# Fitting a nanobody to a carboxymuconolactone decarboxylase family protein

The target, a member of this family from Actinomycetota: MSRLRLLEHDEAPLAARTIYAADGTASALKRSLANAPDILETLLPFLGQIFDEGAVDLTTKELVVVRVSRLNACAYCLASHRPIALESGLPEQHVAAICDERPLDLLPDRERTIVEWVDAYVLDPGGISDELVARVLDHLRDDQLVELAVLIGATALLNHYCTAFDIPAGG

The starting nanobody: QVQLQESGGGLVQAGGSLRLSCAASGNKLLFKYLGWYRQAPGKEREFVAAITKKGRTNYADSVKGRFTISRDNAKNTVYLQMNSLKPEDTAVYYCASRFFGYWGQGTQVTVSS

Modelled complex:
């Protein structure tokens, strides 16, 4: 059970009600955030920007989101993003590989390098080698790498929030 | 309020064509990645096609070559052109902002043999 109130439309402060669909529904994440409408108002536009396609294509972003969510053991985020990763065009065998703690030899070099960098960024950001940064920059421009770094942070924010408060998967 | 409104469904003979529209209103940041999904009676809802704000598309294998997703960003509208329709395409078709969990009410497509 969620450790936070999951506000229904009629329970939510007026400022938060715009995030509910016309039928009054919203995800458990949004219903929990409705407890803090000022945070919700700034957080949702930011999440919309960073999780959508930008300098980095959506498929690569979903690869990163799923990998970060697996590393942080976030059931909510895996349930939400595993289907989106497949829909974005990530092959099913690649989704399976990045969700498991297994060798990533099925991935093309670019994707494998990105996952290696993601793992280092999440697990030991102070220990990322110059060699790994150079390899990642062979595949990505500076603006793309900045975008992915911010995406990792946003994903981890949600991973920790959903896990710490037992936000229910799927709703 | 965020709203997705589908239109363009109907009855069509096998081999025919239909064009579905999905008009989106509300917070524009929530409509950058949009998709079409369908649900036949007694089956789970399935992915059909999706399009990003920049126009990159992806399709389910069952519809590749027959269906085309497109969008008009000025109108916040997404379209699904369905050609060479088959009876197995019969379903309720939903427009969705899947990342944010917003779904339309659906529009019925029925393909007769």
């Amino acid at each position: 059970m969620s450790r936070l109130r999951l506000l229904e439309h009629d329970e939510a402060p007026l400022a938060a009600r715009t995030i509910y669909a016309a039928d009054g529904t919203a995800s458990a994440l949004k219903r929990s955030l409705a407890n803090a409408p000022d945070i919700l108002e700034t957080l949702l536009p930011f999440l919309g920007q960073i999780f959508d396609e930008g300098a980095v294509d959506l498929t690569t972003k979903e690869l990163v989101v799923v990998r970060v969510s697996r590393l942080n053991a976030c059931a909510y985020c895996l349930a939400s993003h595993r289907p989106i990763a497949l829909e974005s065009g990530l092959p099913e065998q690649h989704v399976a590989a990045i969700c498991d703690e297994r060798p990533l030899d099925l991935l093309p070099d670019r994707e494998r390098t990105i996952v290696e960098w993601v793992d280092a960024y999440v697990l030991d950001p102070g220990g990322i080698s110059d060699e790994l940064v150079a390899r990642v920059l062979d595949h990505l421009r500076d603006d793309q790498l900045v975008e992915l770094a911010v995406l990792i942070g946003a994903t981890a924010l949600l991973n920790h929030y959903c896990t710490a408060f037992d936000i229910p998967a799927g709703g | 309020q965020v709203q997705l409104q589908e239109s363009g469904g109907g009855l069509v003979q096998a081999g025919g064509s239909l064009r579905l529209s999905c008009a989106a209103s509300g917070n524009k940041l929530l409509f950058k990645y949009l998709g079409w999904y369908r649900q036949a009676p007694g089956k789970e809802r399935e992915f059909v096609a999706a399009i990003t704000k920049k126009g990159r598309t992806n399709y389910a294998d069952s519809v590749k070559g027959r269906f085309t997703i497109s969008r008009d960003n000025a109108k916040n509208t997404v379209y699904l052109q369905m050609n060479s329709l088959k009876p197995e395409d019969t379903a309720v078709y939903y427009c969705a902002s899947r990342f944010f969990g917003y779904w339309g009410q659906g529009t019925q497509v029925t393909v007769s043999s």

The site is a mix of helices and loops. The target offers acidic side chains at Asp52, Glu53, Glu62 and Glu87, along with hydrophobic surface at Ile19, Leu44, Leu47, Phe51, Leu58 and Ile84. Numbering is sequential along each chain, rather than following an antibody scheme.

All the structures and shifts in binding here come from computation, with none measured in a lab. Each trial mutates the best design so far, called the parent, and is compared with it.

## The polar contacts and CDR3

What happens when R56M takes a charge out of CDR2? The design ranks worse. In the parent, Arg56 forms a salt bridge with target Glu53 and hydrogen bonds to target Thr59 and the backbone of Ser88. Methionine cannot supply that chemistry, which may explain the loss, though the mutant cannot be placed reliably on the target.

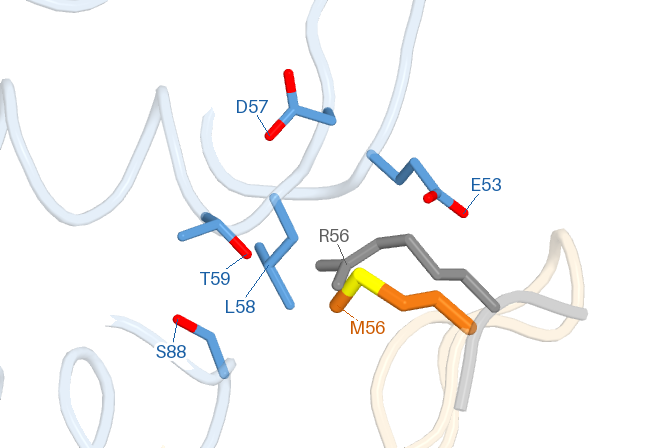
R56M near target Glu53, Thr59 and Ser88, with the old side chain in gray, the new one in orange and target residues in blue. Throughout, dashed lines are the polar contacts of just the one model drawn; the text counts only contacts that most of the models share.

How does Y33N+R98L fare? The pair is predicted to diminish binding. The parent's Tyr33 rests against target Leu58, while its Arg98 lies along target Ile84 and pairs with the charge of Glu87. The mutant's binding geometry is uncertain, and neither mutation can be blamed alone.

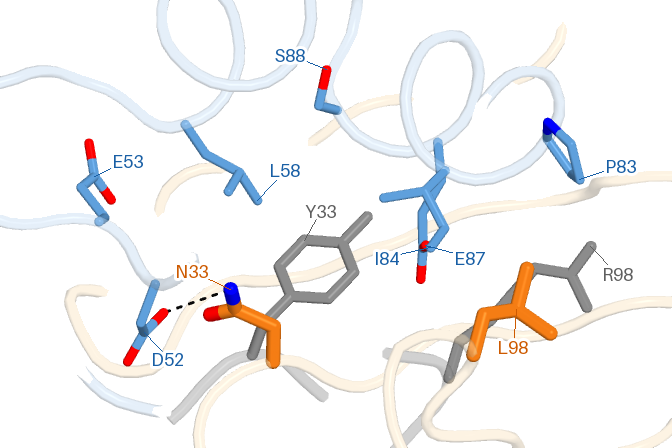
Y33N+R98L, with target Leu58, Ile84 and Glu87.

Does F100L, in CDR3, make a difference? It does, ranking worse than the parent. Phe100 sits against target Lys30 and Gly48, and its backbone hydrogen bonds to that lysine. Leucine is also hydrophobic, so the ring's size or flatness may matter, but there is no dependable model of the new contacts.

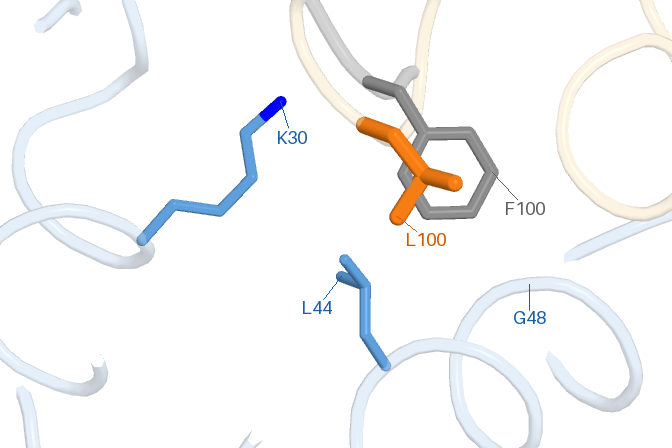
F100L beside target Lys30, Leu44 and Gly48.

What does K53S do to CDR2? It is predicted to boost binding and is carried forward. Lys53 has no consistent partner, whereas Ser53 hydrogen bonds to target Asp52 through both backbone and side chain. The binder's Lys54 loses its bond to the backbone of target Gly54, apparently an affordable price. Even beside an acid, a short hydroxyl at the right distance can be more useful than a flexible positive charge.

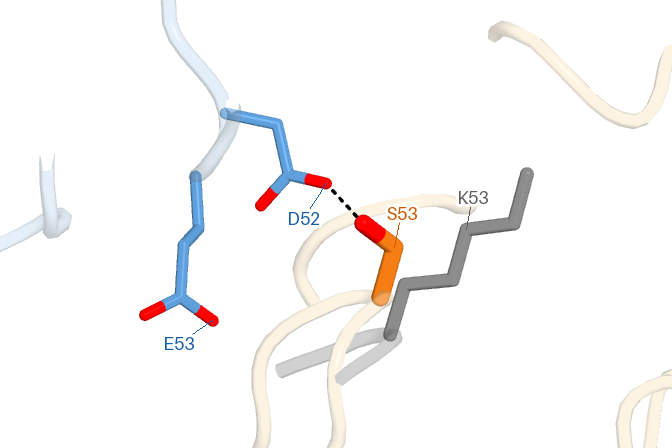
K53S next to target Asp52 and Glu53.

## CDR3 and the edge of CDR1

Can a flexible chain stand in for a ring in Y102M? This mutant ranks worse. Tyr102 lies against target Ile19 and Lys30 and hydrogen bonds to the Ile19 backbone, while methionine only grazes Lys30. The binder's Val2 also trades a backbone bond with target Ala22 for contact with Thr18. Tyrosine's combination of breadth and a hydroxyl probably suits this spot.

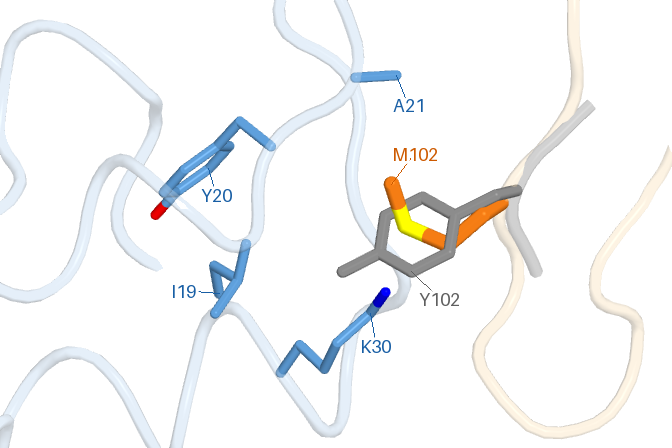
Y102M, with target Ile19, Ala21 and Lys30.

What if F99D puts an acid in CDR3? The prediction is diminished binding. Phe99 nestles among target Phe51, Asp52, Leu58, His81 and Ile84, but aspartate hardly reaches even Ile84. The binder's Arg98 and Phe100 pick up contacts with target Pro83 and Lys30, respectively. These likely cannot repay the lost packing and the cost of a charge in largely hydrophobic surroundings.

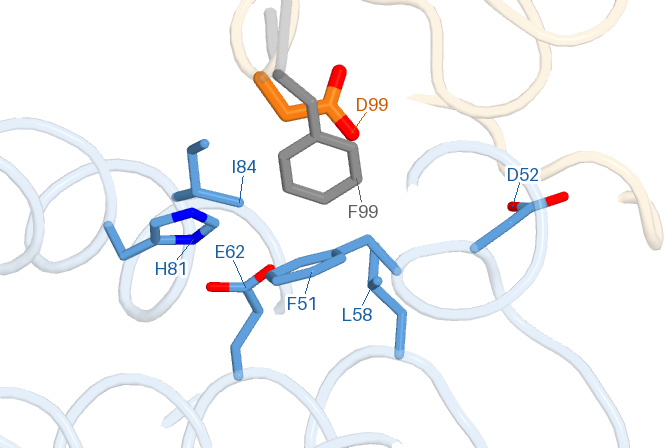
F99D among target Phe51, Leu58, His81 and Ile84.

And an acid in CDR1, with L29D? This ranks better and becomes the parent. Both leucine and aspartate touch target Pro45, so the contacts do not explain the gain.

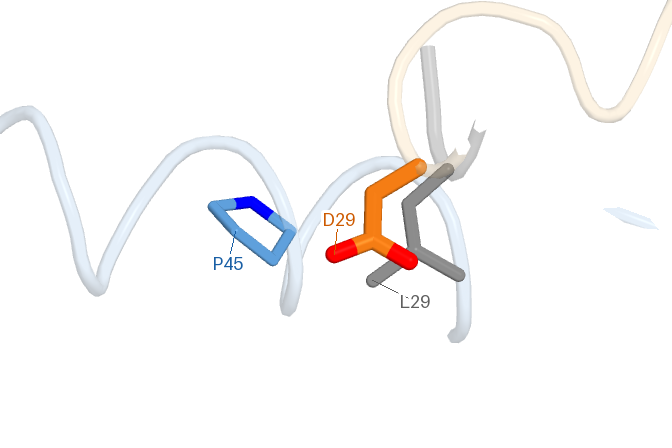
L29D alongside target Pro45.

How does this parent respond to R98I? The mutant ranks far worse. Arg98 leans on target Ile84 and makes a salt bridge with Glu87, which isoleucine cannot do. No trustworthy arrangement emerges for the mutant, but a plausible reading is that this particular parent depends heavily on that charge pair.

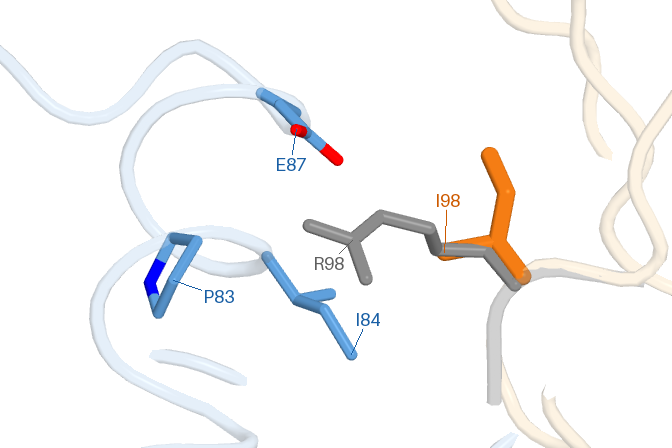
R98I near target Pro83, Ile84 and Glu87.

## Around the target's Phe51 and Leu58

What comes of changing CDR1 and CDR2 together with Y33R+R56S? The combination is predicted to boost binding, and both mutations join the parent. Arg33 keeps tyrosine's contact with target Leu58 and adds a salt bridge to Glu62, a hydrogen bond to the Phe51 backbone and packing against Asp52. Ser56 replaces arginine's packing and salt bridge at target Glu53 with a hydrogen bond. The network around Arg33 is an attractive explanation, although the two effects cannot be separated.

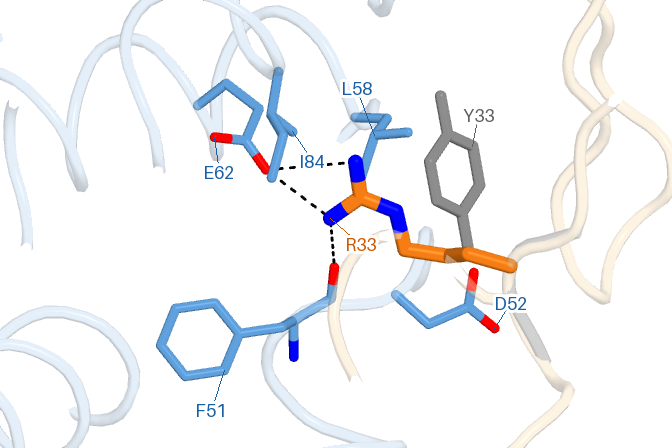
Y33R, with target Phe51, Asp52, Leu58 and Glu62.

Do the smaller side chains of T52S+F99I shift the balance? The design ranks about level, so the parent stays. Ser52 retains threonine's hydrogen bond to target Glu53 but lets go of Leu58. Ile99 still meets target Phe51 and touches Ile84 instead of His81. Elsewhere, the binder's Gln3 and Phe100 lose contact with target Ala22 and Leu44, respectively. Unlike aspartate, isoleucine keeps position 99 hydrophobic, which may be why it is tolerated.

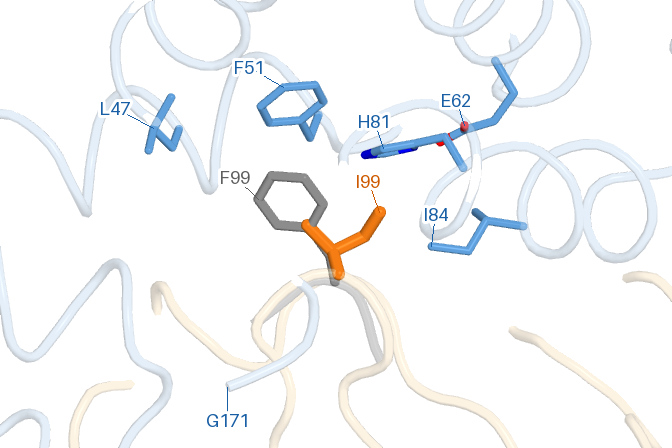
F99I amid target Phe51, His81 and Ile84.

## Around the target's Glu87

Where does K28P+R98I land? Predicted binding is essentially unchanged, and the pair is not kept. Neither lysine nor proline at binder position 28 engages the target steadily. Ile98 holds on to target Ile84 while giving up the packing and salt bridge at Glu87. The contrast with the earlier R98I trial could reflect either the proline or the newer parent.

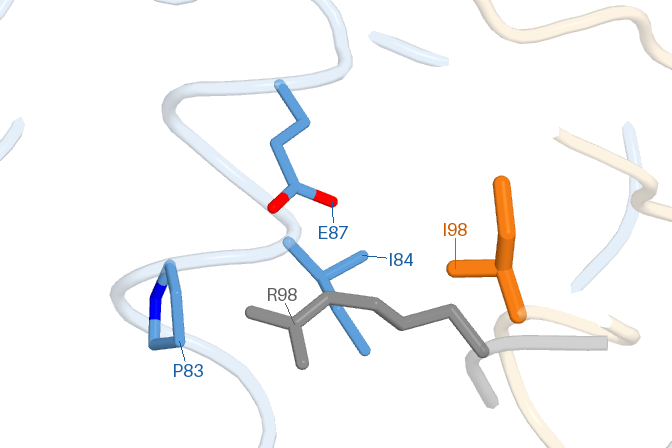
R98I beside target Pro83, Ile84 and Glu87.

What is the effect of swapping an amide for a hydrocarbon with N58V? It is predicted to diminish binding sharply. Asn58 hydrogen bonds to the backbone of target Glu87 and rests on Ser88. Valine preserves only the Ser88 contact, and the binder's Arg33 also comes away from target Asp52. The missing bond is the likely cause, since a backbone group is costly to cover without giving it a polar partner.

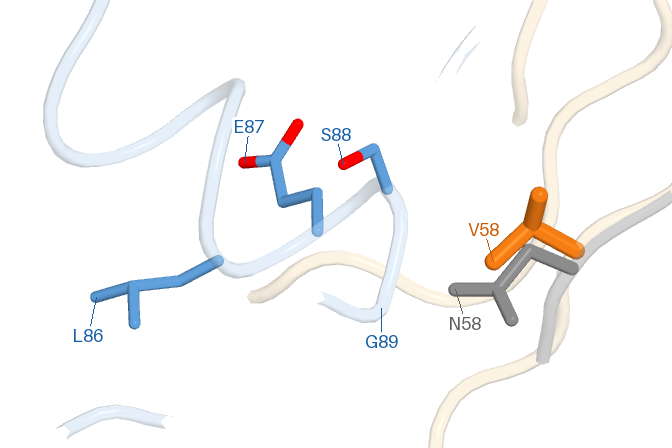
N58V, with target Leu86, Glu87, Ser88 and Gly89.

What does R98I do alone in the current parent? It ranks about the same and is not adopted. Again Ile98 touches target Ile84 without bridging to Glu87, and here the binder's Lys32 loses its hydrogen bond to target Gln49. The proline is therefore not needed for tolerance. Only Y33R+R56S separates this parent from the one where R98I ranks far worse, so perhaps the bridge from Arg33 to target Glu62 provides an alternative anchor.

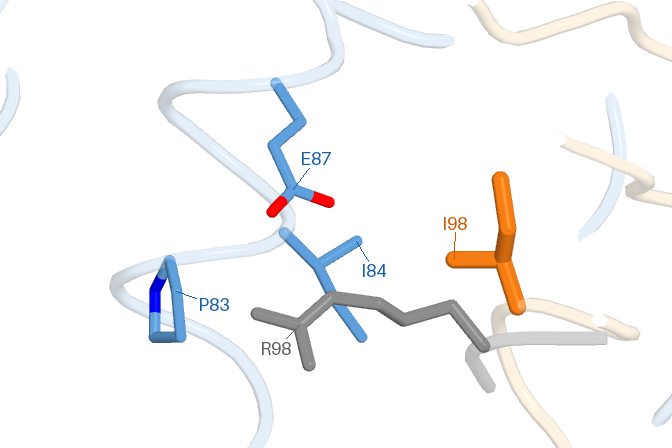
R98I and the target's Pro83, Ile84 and Glu87.

## The CDR2 hydroxyls and CDR3 rings

Does T52S matter on its own? The ranking hardly moves, and the parent keeps threonine. Both side chains hydrogen bond to target Glu53 and lie against Glu53 and Leu58, suggesting that threonine's methyl is dispensable. Since T52S+F99I also ranks level, F99I appears roughly neutral too, at least alongside serine.

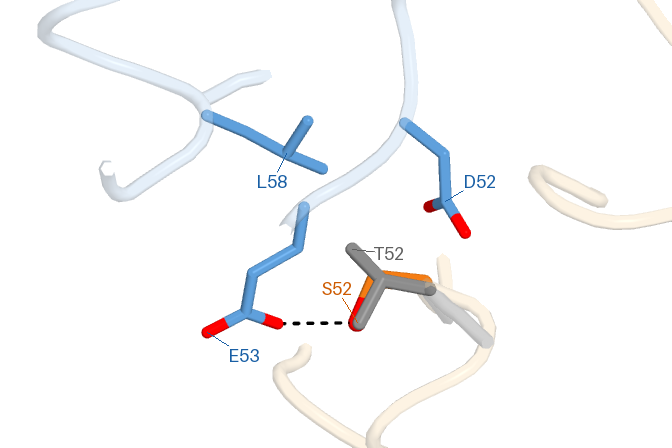
T52S near target Asp52, Glu53 and Leu58.

Is a hydroxyl without a ring enough in Y102T? No, the design ranks worse. Thr102 hydrogen bonds to target Lys30 but lacks tyrosine's packing and its bond to the Ile19 backbone. The binder's Val2 and Phe100 slip off target Ile19 and Leu47, respectively, while its Lys32 gains contact with target Gly48. Together with Y102M, this points to a need for tyrosine's reach and surface.

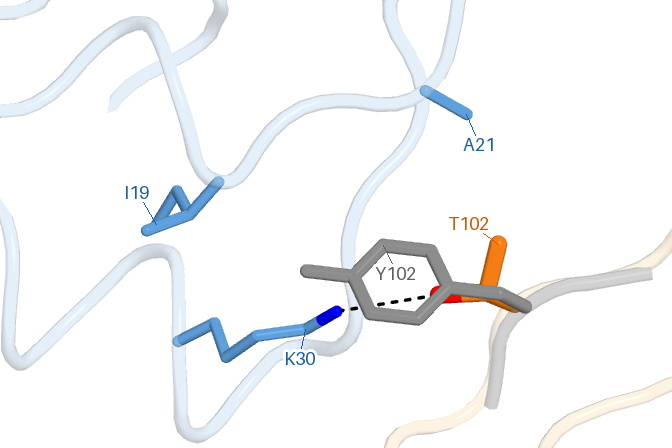
Y102T beside target Ile19, Ala21 and Lys30.

How about a compact, branched side chain, as in F100V? This ranks far worse. The backbone bond to target Lys30 survives, but valine loses the ring's contacts with Leu44, Leu47 and Gly48. The binder's Val2 also parts from target Ile19 and Tyr20, and its Arg33 loses the bond to target Phe51. A new contact between binder Leu30 and target Pro45 does not compensate. Like leucine, valine seems to be a poor substitute for a broad ring on this helix surface.

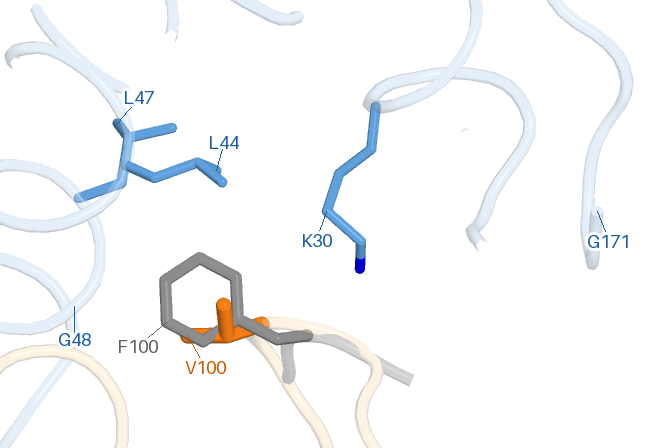
F100V, with target Lys30, Leu44, Leu47 and Gly48.

What does an extra methyl do in S53T? It is predicted to diminish binding. Thr53 keeps the side-chain hydrogen bond to target Asp52 but loses the one from its backbone, perhaps because branching crowds a close fit. The binder's Arg33 and Phe100 lose contact with target Asp52 and Leu47, respectively. Its Lys32 exchanges a bond to target Gln49 for contact with Gly48, and its Gln1 gains a bond to the backbone of target Ala22.

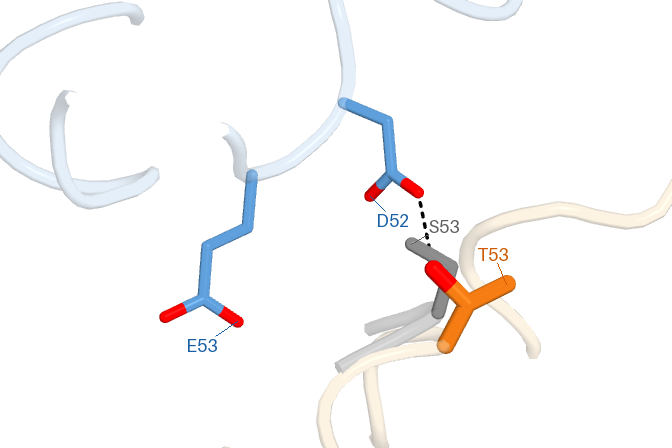
S53T next to target Asp52 and Glu53.

## The interface as a whole

The best design carries L29D+Y33R+K53S+R56S. It ranks far better than the starting nanobody, and its interface is modelled with confidence.

Its sequence: QVQLQESGGGLVQAGGSLRLSCAASGNKDLFKRLGWYRQAPGKEREFVAAITSKGSTNYADSVKGRFTISRDNAKNTVYLQMNSLKPEDTAVYYCASRFFGYWGQGTQVTVSS

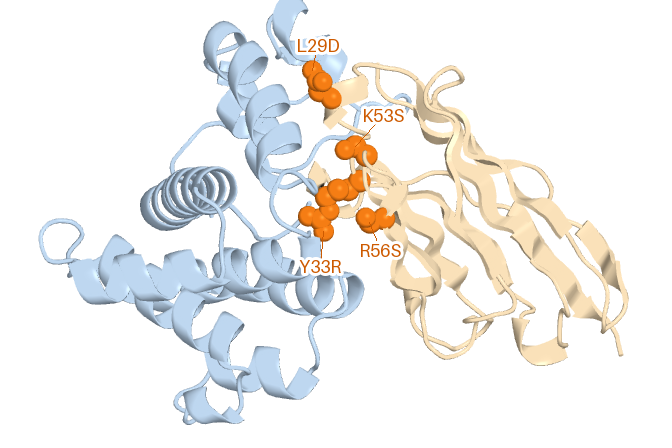
The final complex, with the target in pale blue, the binder in pale orange and the side chains that differ from the start as orange spheres.

The predictions favor precisely placed polar groups along the target's acidic surface. That means serine at binder position 53 for target Asp52, asparagine at 58 for the backbone of target Glu87, and threonine or serine at 52 for target Glu53. Arg33 and Ser56 are favored as a pair, reaching target Glu62 and Glu53. With them present, binder position 98 accepts isoleucine, but without them arginine is strongly preferred. Aspartate also outranks leucine at 29, for reasons that remain unclear.

In CDR3, the predictions favor phenylalanine at 100 against target Leu44, Leu47 and Gly48, tyrosine at 102 against target Ile19 and Lys30, and a hydrophobic side chain at 99 beside target Phe51. They argue against giving up the rings at 100 and 102, placing an acid at 99, branching the side chain at 53, or using nonpolar replacements at 56 and 58.